# Antibody Fv variants against an HPr domain-containing protein

Target, an HPr domain-containing protein: MEKMVVFQIPSVGLSLQRIIEFVQLNTLFQSEIYLIKNKQRFNAKSITSIVSVVFTSKKEEEFIISVKGQNAEKDINKIIDFFGNNKLRIQ

Starting Fv, with heavy (HC) and light (LC) chains each numbered sequentially: VH: EVKLVESGGGLVQPGGSLRLSCATSGFTFELYSMAWVRQPPGKALEWLAFIRNEYQGETTDYSASVKGRFTISRDNSQSILYLQMNTLRAEDSATYYCARSYYYDPLHGYWGQGTLVTVSA VL: QVLMTQTPLSLPVSLGDQASISCRSSQSVVSSDGYNYLEWYLQKPGQSPKLLIYKASNRYSGVPDRFSGSGSGTDFTLKISRVEAEDLGVYYCFQTLHNPRTFGGGTKLEIK

Co-folded model of the target and the binder:
Amino acid sequence: MEKMVVFQIPSVGLSLQRIIEFVQLNTLFQSEIYLIKNKQRFNAKSITSIVSVVFTSKKEEEFIISVKGQNAEKDINKIIDFFGNNKLRIQ
Amino acid sequence: EVKLVESGGGLVQPGGSLRLSCATSGFTFELYSMAWVRQPPGKALEWLAFIRNEYQGETTDYSASVKGRFTISRDNSQSILYLQMNTLRAEDSATYYCARSYYYDPLHGYWGQGTLVTVSA
Amino acid sequence: QVLMTQTPLSLPVSLGDQASISCRSSQSVVSSDGYNYLEWYLQKPGQSPKLLIYKASNRYSGVPDRFSGSGSGTDFTLKISRVEAEDLGVYYCFQTLHNPRTFGGGTKLEIK
Repeated sequence: MEKMVVFQIPSVGLSLQRIIEFVQLNTLFQSEIYLIKNKQRFNAKSITSIVSVVFTSKKEEEFIISVKGQNAEKDINKIIDFFGNNKLRIQ
Repeated sequence: EVKLVESGGGLVQPGGSLRLSCATSGFTFELYSMAWVRQPPGKALEWLAFIRNEYQGETTDYSASVKGRFTISRDNSQSILYLQMNTLRAEDSATYYCARSYYYDPLHGYWGQGTLVTVSA
Repeated sequence: QVLMTQTPLSLPVSLGDQASISCRSSQSVVSSDGYNYLEWYLQKPGQSPKLLIYKASNRYSGVPDRFSGSGSGTDFTLKISRVEAEDLGVYYCFQTLHNPRTFGGGTKLEIK
């Protein structure tokens, strides 16, 4: 089972700490998690891969987050909740 | 600055055909699912058709009212959504809206302003 | 197809009244993730619909807190605690779990 969501970099940008928290969240899942940019898949459990992709991207740029696994529906919703209240989760 | 602009509406005879276009800008079109929705004058909204994004294989779903007569399609290189309408009937007379699907982006329900289709003898 | 039934079809109110709109689905709109895939839209005269509520109870950005959504499974309610003139129009519920996705028949909120 694969679930996908569009993620947009916030207009204020994304801090390194926030990126690390996102990657750490993903390592808790048995599902495979990918960030898709320009038709390339980046392992979203790799801090160096995701930091590199996000820091070379513009504010408000859009990506796909892909979740593959038996628990994909539950895991993608936890990722959505992580980003859902950007005001409350900055810093 | 998400924009969706429908065009191609007009007067057409029963049994005729019409192609609607939805020109989009301000978002990465190929990442989103897209939909057509219609509203007959003074009546309720009716969801018609849906086309999934590039990574989901651009698969489609239709309401029973238009399945087999209407075809949704997309041109990701031009960021344009289409609706091919064949075998038109008087009950197809409506304002037709394109909409960006709110797959997980519930904070941005975006619709065009609509294009009027009138099917009349 | 999932049938969405709204009641009432017309809801006359005075400004400042509380308003309550019901939406009932013919099938559950709860996914295995536990969320209700139910939205509320307002369409003002001459305008495209605007999103008010998503996942049954979450207000969209910029929507006043006098709007609240509740319910689960097949029964949903939109409440407006103090109706203002800008709230007048037709309200639609919309389910996004089952394809084809389906709107309710609409509820017209209008002045007595």

Every structure and effect described here comes from computational prediction rather than measurement.

## CDR-H1, CDR-H2 and CDR-L1

Trial 1 is HC L31F/Q56L, and the call is that predicted binding goes up. HC F31 keeps the leucine's contacts with target E62, F63 and I64 and also reaches V6, while HC L56 lies against target M4 as the glutamine did. Both swaps plausibly suit the nonpolar side chains on these strands, though neither is tested alone. LC Y37 gains a hydrogen bond to target N77, and LC S32 loses one to target E73. The pair becomes the baseline.

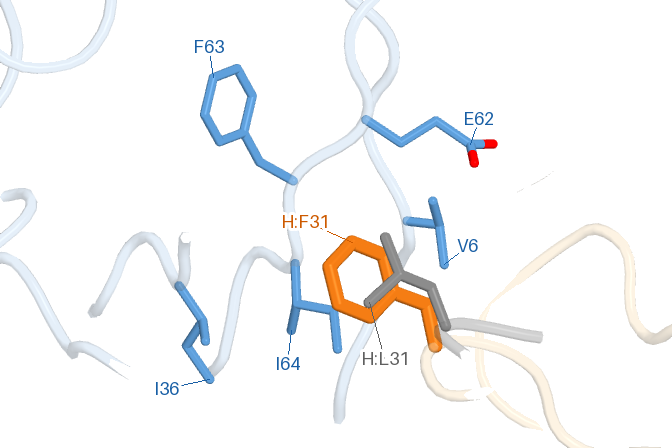
HC L31F beside target V6, I36, E62, F63 and I64, with the old side chain gray, the new one orange and target residues blue. These views use one predicted model apiece and draw its polar contacts as dashes; only those that persist from model to model count as bonds in the text.

In trial 2, HC F31D with LC S32G is predicted to make the binder far inferior to the baseline. The variant cannot be placed reliably, so its contacts are unknown. Aspartate would replace a ring with a negative charge near target E62, while glycine would loosen a loop that grazes target E73 and K74. Neither swap is kept.

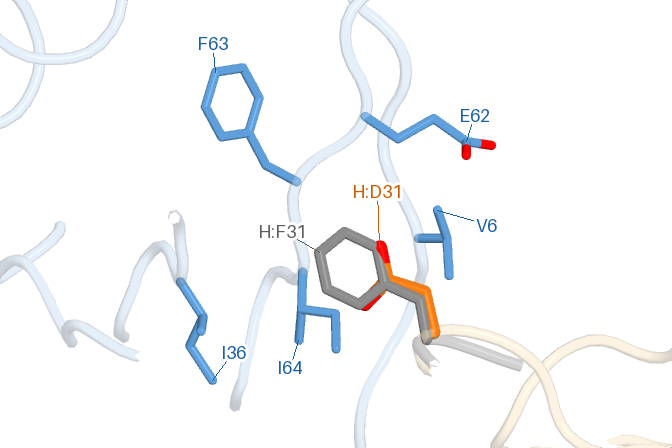
HC F31D laid onto the earlier pose, with target V6, I36, E62, F63 and I64.

With HC Y32H and LC Y35L in trial 3, affinity is expected to decrease. HC H32 still touches target V6 but gives up the tyrosine's packing and hydrogen bond with E62. LC L35 likewise stays against target N77 but loses the bond to D81. Each swap removes a hydroxyl suited to an acidic partner, a likely cost, and the baseline stands.

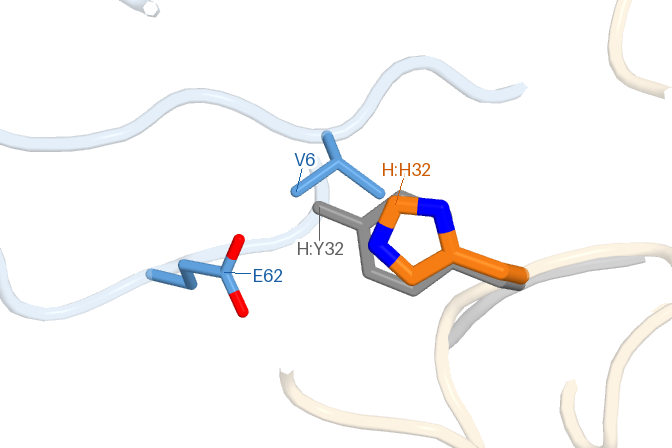
HC Y32H with target V6 and E62.

Trial 4, HC Y55F/L56I, is very harmful to modelled binding. In the baseline, HC Y55 covers target M4, I36 and I64, and HC L56 adjoins M4. The swaps only remove a hydroxyl and move a branch point, yet no dependable pose emerges, so contacts cannot explain the loss. Both are discarded.

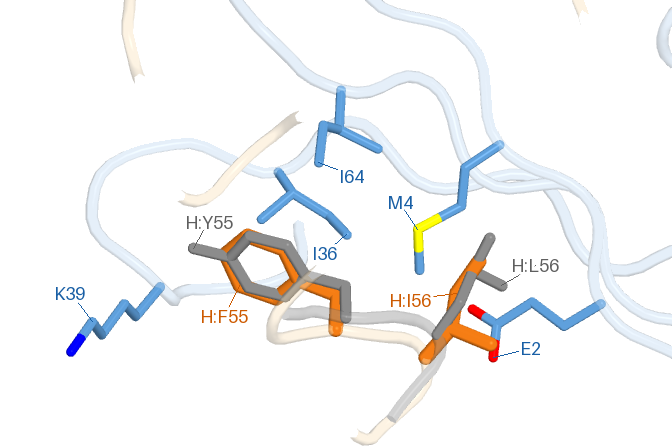
HC Y55F/L56I with target E2, M4, I36, K39 and I64.

For trial 5, LC D33E, the prediction is that binding goes up. The aspartate hydrogen-bonds to target N77 but sits close to the like charge of E73. Glutamate loses that bond and still rests against target E73 and K74, without the close approach of charges; its extra length may let the carboxylate point away. The pose shifts, with LC Y37 gaining a hydrogen bond to target E73 and LC Y35 losing its bond to target D81. The swap is carried forward.

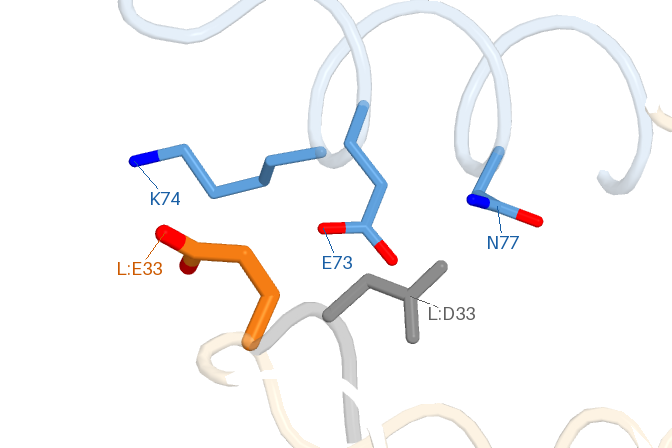
LC D33E with target E73, K74 and N77.

## CDR-H3 and the target's N-terminal strand

In trial 6, HC Y102F/Y103S leaves the binder about on par with the baseline in computed binding. The ring at HC 102 moves from target V6 to M4 and V5. HC Y103 only brushes target K3, and the serine finds no consistent partner. One nonpolar contact seems to be traded for another, and the pair is not adopted.

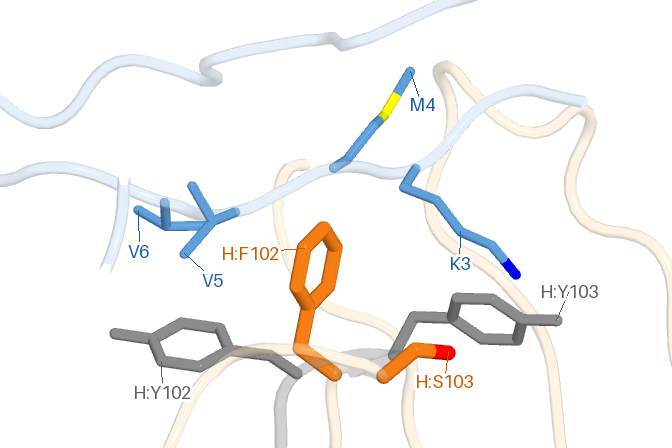
HC Y102F/Y103S with target K3, M4, V5 and V6.

Given HC Y103S/G109D in trial 7, affinity is expected to increase greatly. HC S103 only skims target M4, V5 and I80, and HC 109 has no lasting target contact before or after. The pose shifts, however, and HC Y102 now forms a backbone-to-backbone hydrogen bond with target V6 and touches R89. The gain may come from seating the loop along the strand. Since HC Y103S also appears in the neutral trial 6, HC G109D may matter, but it is never tested alone. Both join the baseline.

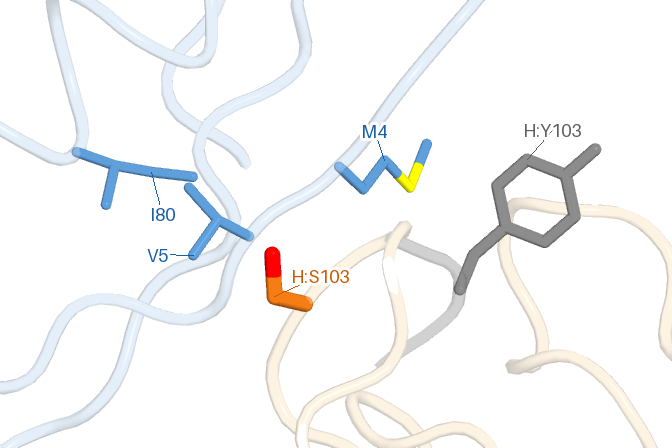
HC Y103S with target M4, V5 and I80, the old binder laid onto the new pose.

Trial 8, HC S103W with LC E33Q, is strongly detrimental to predicted binding. The tryptophan presses against target V5 and I80, and the glutamine bonds to the backbone of target Q70 and K74. Despite these additions, HC Y102 loses both its backbone bond and its packing with target V6. Bulk at HC 103 may pry the loop off the strand, although the LC swap could contribute. The baseline is unchanged.

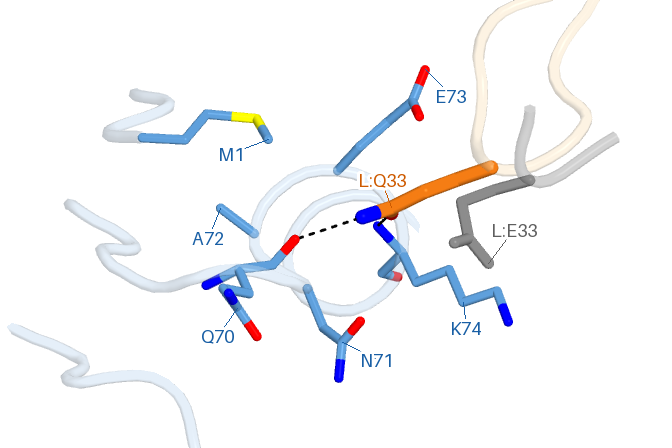
LC E33Q with target Q70, N71, A72, E73 and K74.

The call for trial 9, HC F31Y/Y102F, is that modelled binding rises. HC Y31 retains the contacts with target E62, F63 and I64 and adds a hydrogen bond to the N38 backbone, a natural use for its hydroxyl. HC F102 lets go of target R89 but preserves the V5 contact and the backbone bond to V6. HC Y55 also gains a bond to the backbone of target K39. Better anchoring on this target loop may outweigh the loss at R89, and the pair is carried forward.

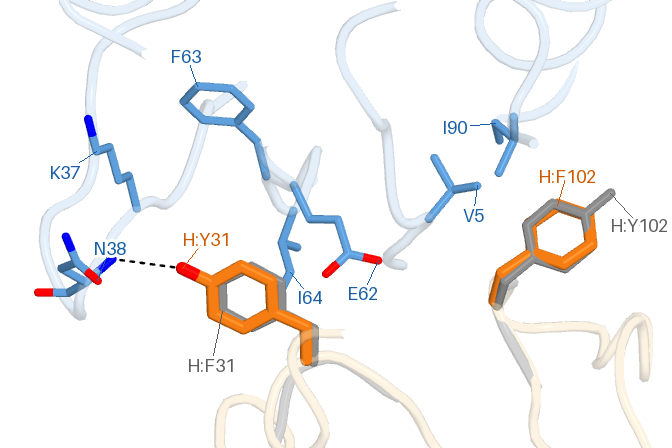
HC F31Y/Y102F with target V5, N38, E62, F63 and I64.

## The strand face and the neighbouring helix

In trial 10, HC Y31N/N53Q is computed to make a much poorer binder than the baseline. Of the tyrosine's partners, HC N31 keeps only target I64. HC Q53 settles against target M4, while HC Y55 leaves target K39 for E2. The new contacts apparently cannot replace the ring's coverage and the bonds to the target loop. The swaps are dropped.

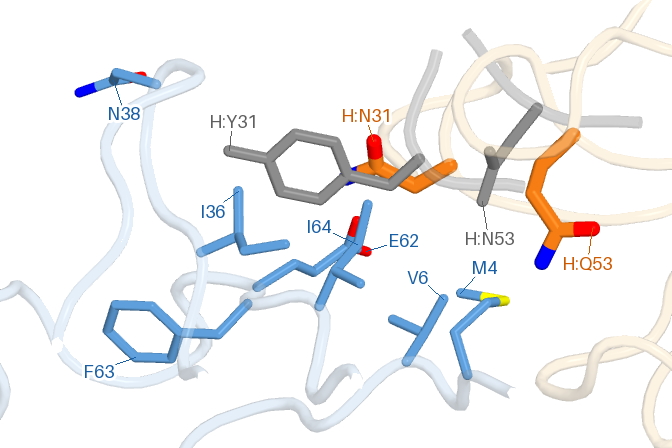
HC Y31N/N53Q with target M4, N38, E62, F63 and I64.

With HC S103A and LC Y35T in trial 11, predicted affinity falls. Alanine meets target V5 just as serine does. LC T35 hydrogen-bonds to target N77 but no longer spans E73, K74 and N77 as the ring did. LC K55 gains a salt bridge to target D81, whereas HC Y55 loses its bond to target K39. Added polar contacts may be a poor substitute for broad helix coverage, and the baseline stays.

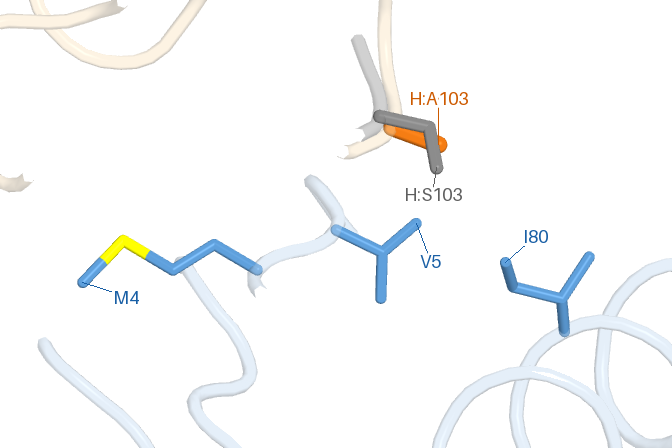
HC S103A with target M4, V5 and I80.

Trial 12, HC Y31R/L56F, is very damaging to computed binding. No trustworthy arrangement of the complex results, so any explanation is tentative. Arginine could in principle pair with target E62, but it may cover F63 and I64 poorly, and phenylalanine may crowd target M4. Neither swap is retained.

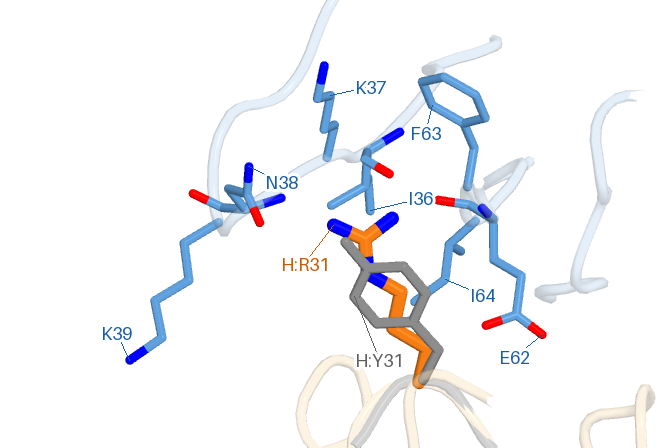
HC Y31R laid onto the earlier pose, with target N38, E62, F63 and I64.

For trial 13, HC Y31L with LC E33K, the prediction is that binding goes sharply down. Leucine still contacts target E62, F63 and I64 but cannot supply the bond to N38. LC K33 touches target E73 and bonds to N71, with no salt bridge despite the opposite charges. Hydrogen bonds from HC Y55 to target K39 and from HC Y104 to target N77 also disappear, suggesting a cost spread across the interface. The pair is set aside.

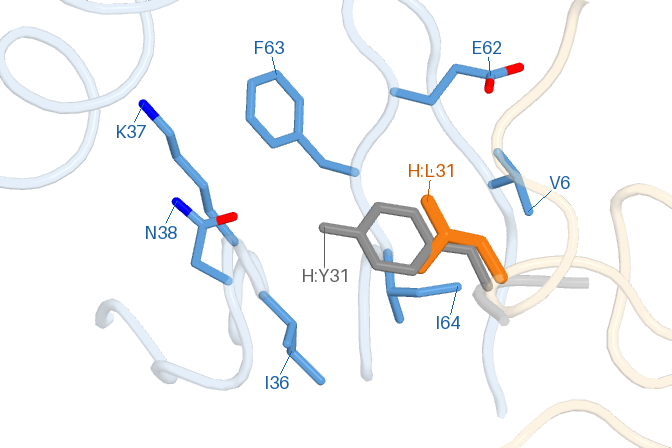
HC Y31L with target V6, N38, E62, F63 and I64.

## Around target E62 and N77

In trial 14, HC F27K with LC K55G is expected to leave the binder far weaker than the baseline. HC F27 has only a glancing contact with target E62, and lysine makes no stable one. Glycine removes the hydrogen bond from LC 55 to target N77. HC T28 also loses its backbone bond to target E62, which suggests that HC F27 helps shape CDR-H1, though the two swaps cannot be separated. Neither is kept.

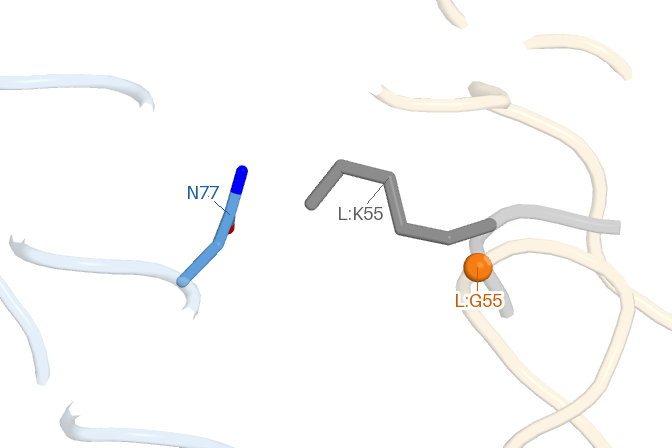
LC K55G with target N77.

Given HC F102V and LC Y35F in trial 15, modelled affinity decreases. Valine maintains the backbone bond to target V6 but loses the ring's contact with V5. LC F35 lies across target E73, K74 and N77 as the tyrosine does. The contacts point toward the smaller side chain at HC 102, without ruling out a role for the missing LC hydroxyl. The baseline holds.

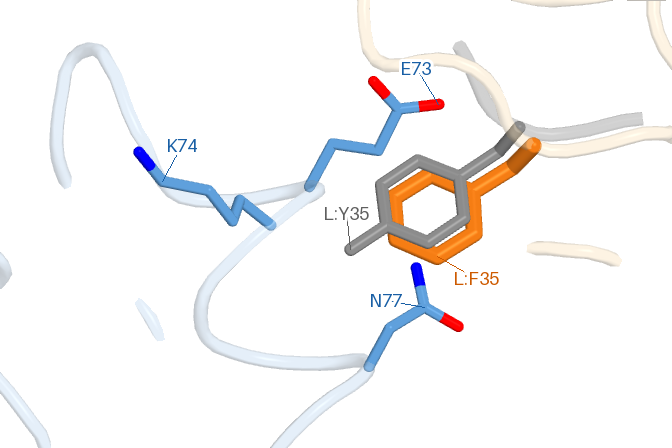
LC Y35F with target E73, K74 and N77.

Trial 16, HC Y32W, is highly unfavorable for predicted binding. Tryptophan keeps target V6 and reaches Q91, but forfeits the packing and hydrogen bond with E62. HC F102 also loses its backbone bond to target V6. Histidine loses the same E62 contacts in trial 3, so tyrosine's reach and hydroxyl appear to matter, and the larger indole may also disturb CDR-H3. The swap is not adopted.

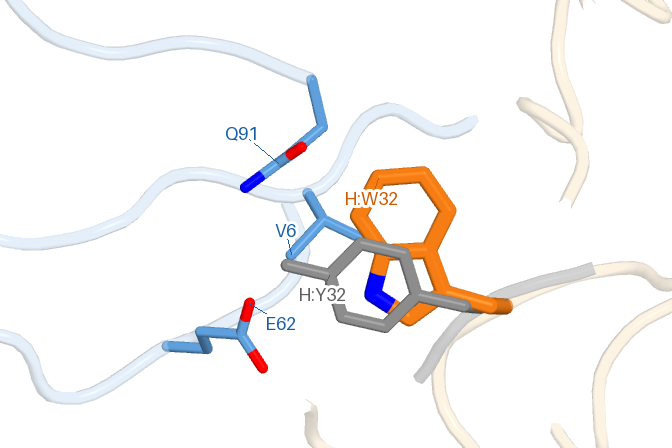
HC Y32W with target V6, E62 and Q91.

## The whole interface

The best design is the baseline set in trial 9, which carries HC L31Y/Q56L/Y102F/Y103S/G109D and LC D33E. It is predicted to bind far better than the starting Fv, and its interface is modelled with confidence.

Final sequence: VH: EVKLVESGGGLVQPGGSLRLSCATSGFTFEYYSMAWVRQPPGKALEWLAFIRNEYLGETTDYSASVKGRFTISRDNSQSILYLQMNTLRAEDSATYYCARSFSYDPLHDYWGQGTLVTVSA VL: QVLMTQTPLSLPVSLGDQASISCRSSQSVVSSEGYNYLEWYLQKPGQSPKLLIYKASNRYSGVPDRFSGSGSGTDFTLKISRVEAEDLGVYYCFQTLHNPRTFGGGTKLEIK

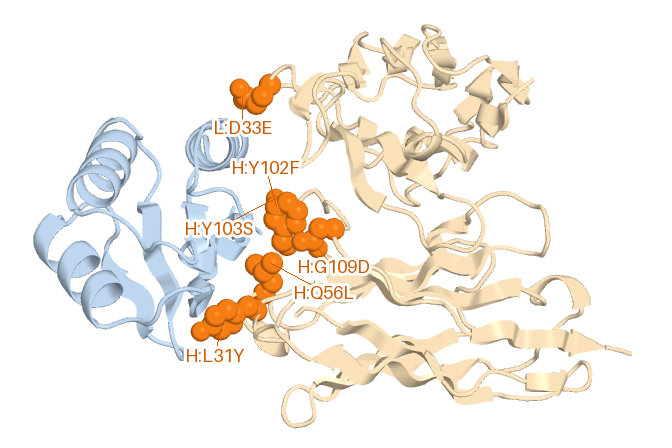
The final complex, with the target pale blue, the binder pale orange and side chains that differ from the start as orange spheres.

On the target's strands, the predictions favor aromatic side chains that combine packing with hydrogen bonding. HC Y31 covers target E62, F63 and I64 while bonding to N38, and HC Y32 joins HC T28 in holding target E62. HC Y55 and L56 meet the nonpolar patch around target M4, beside a salt bridge from HC E54 to target K39.

In CDR-H3, they favor backbone pairing of HC 102 with target V6 and of HC Y104 with target M4. This goes with a ring at HC 102 and with serine at HC 103 accompanied by aspartate at HC 109. On the helix, they favor glutamate at LC 33, tyrosine at LC 35, and hydrogen-bonding groups for target E73 (LC S31 and Y37) and N77 (LC K55).

The predictions disfavor replacing HC Y32, putting nonaromatic residues at HC 31 or LC 35, adding bulk at HC 103, and neutralizing or reversing the charge at LC 33. Even conservative changes at HC 55 and 56 carry risk. Apart from LC D33E and HC Y32W, these preferences rest on paired swaps and are less certain for any single position.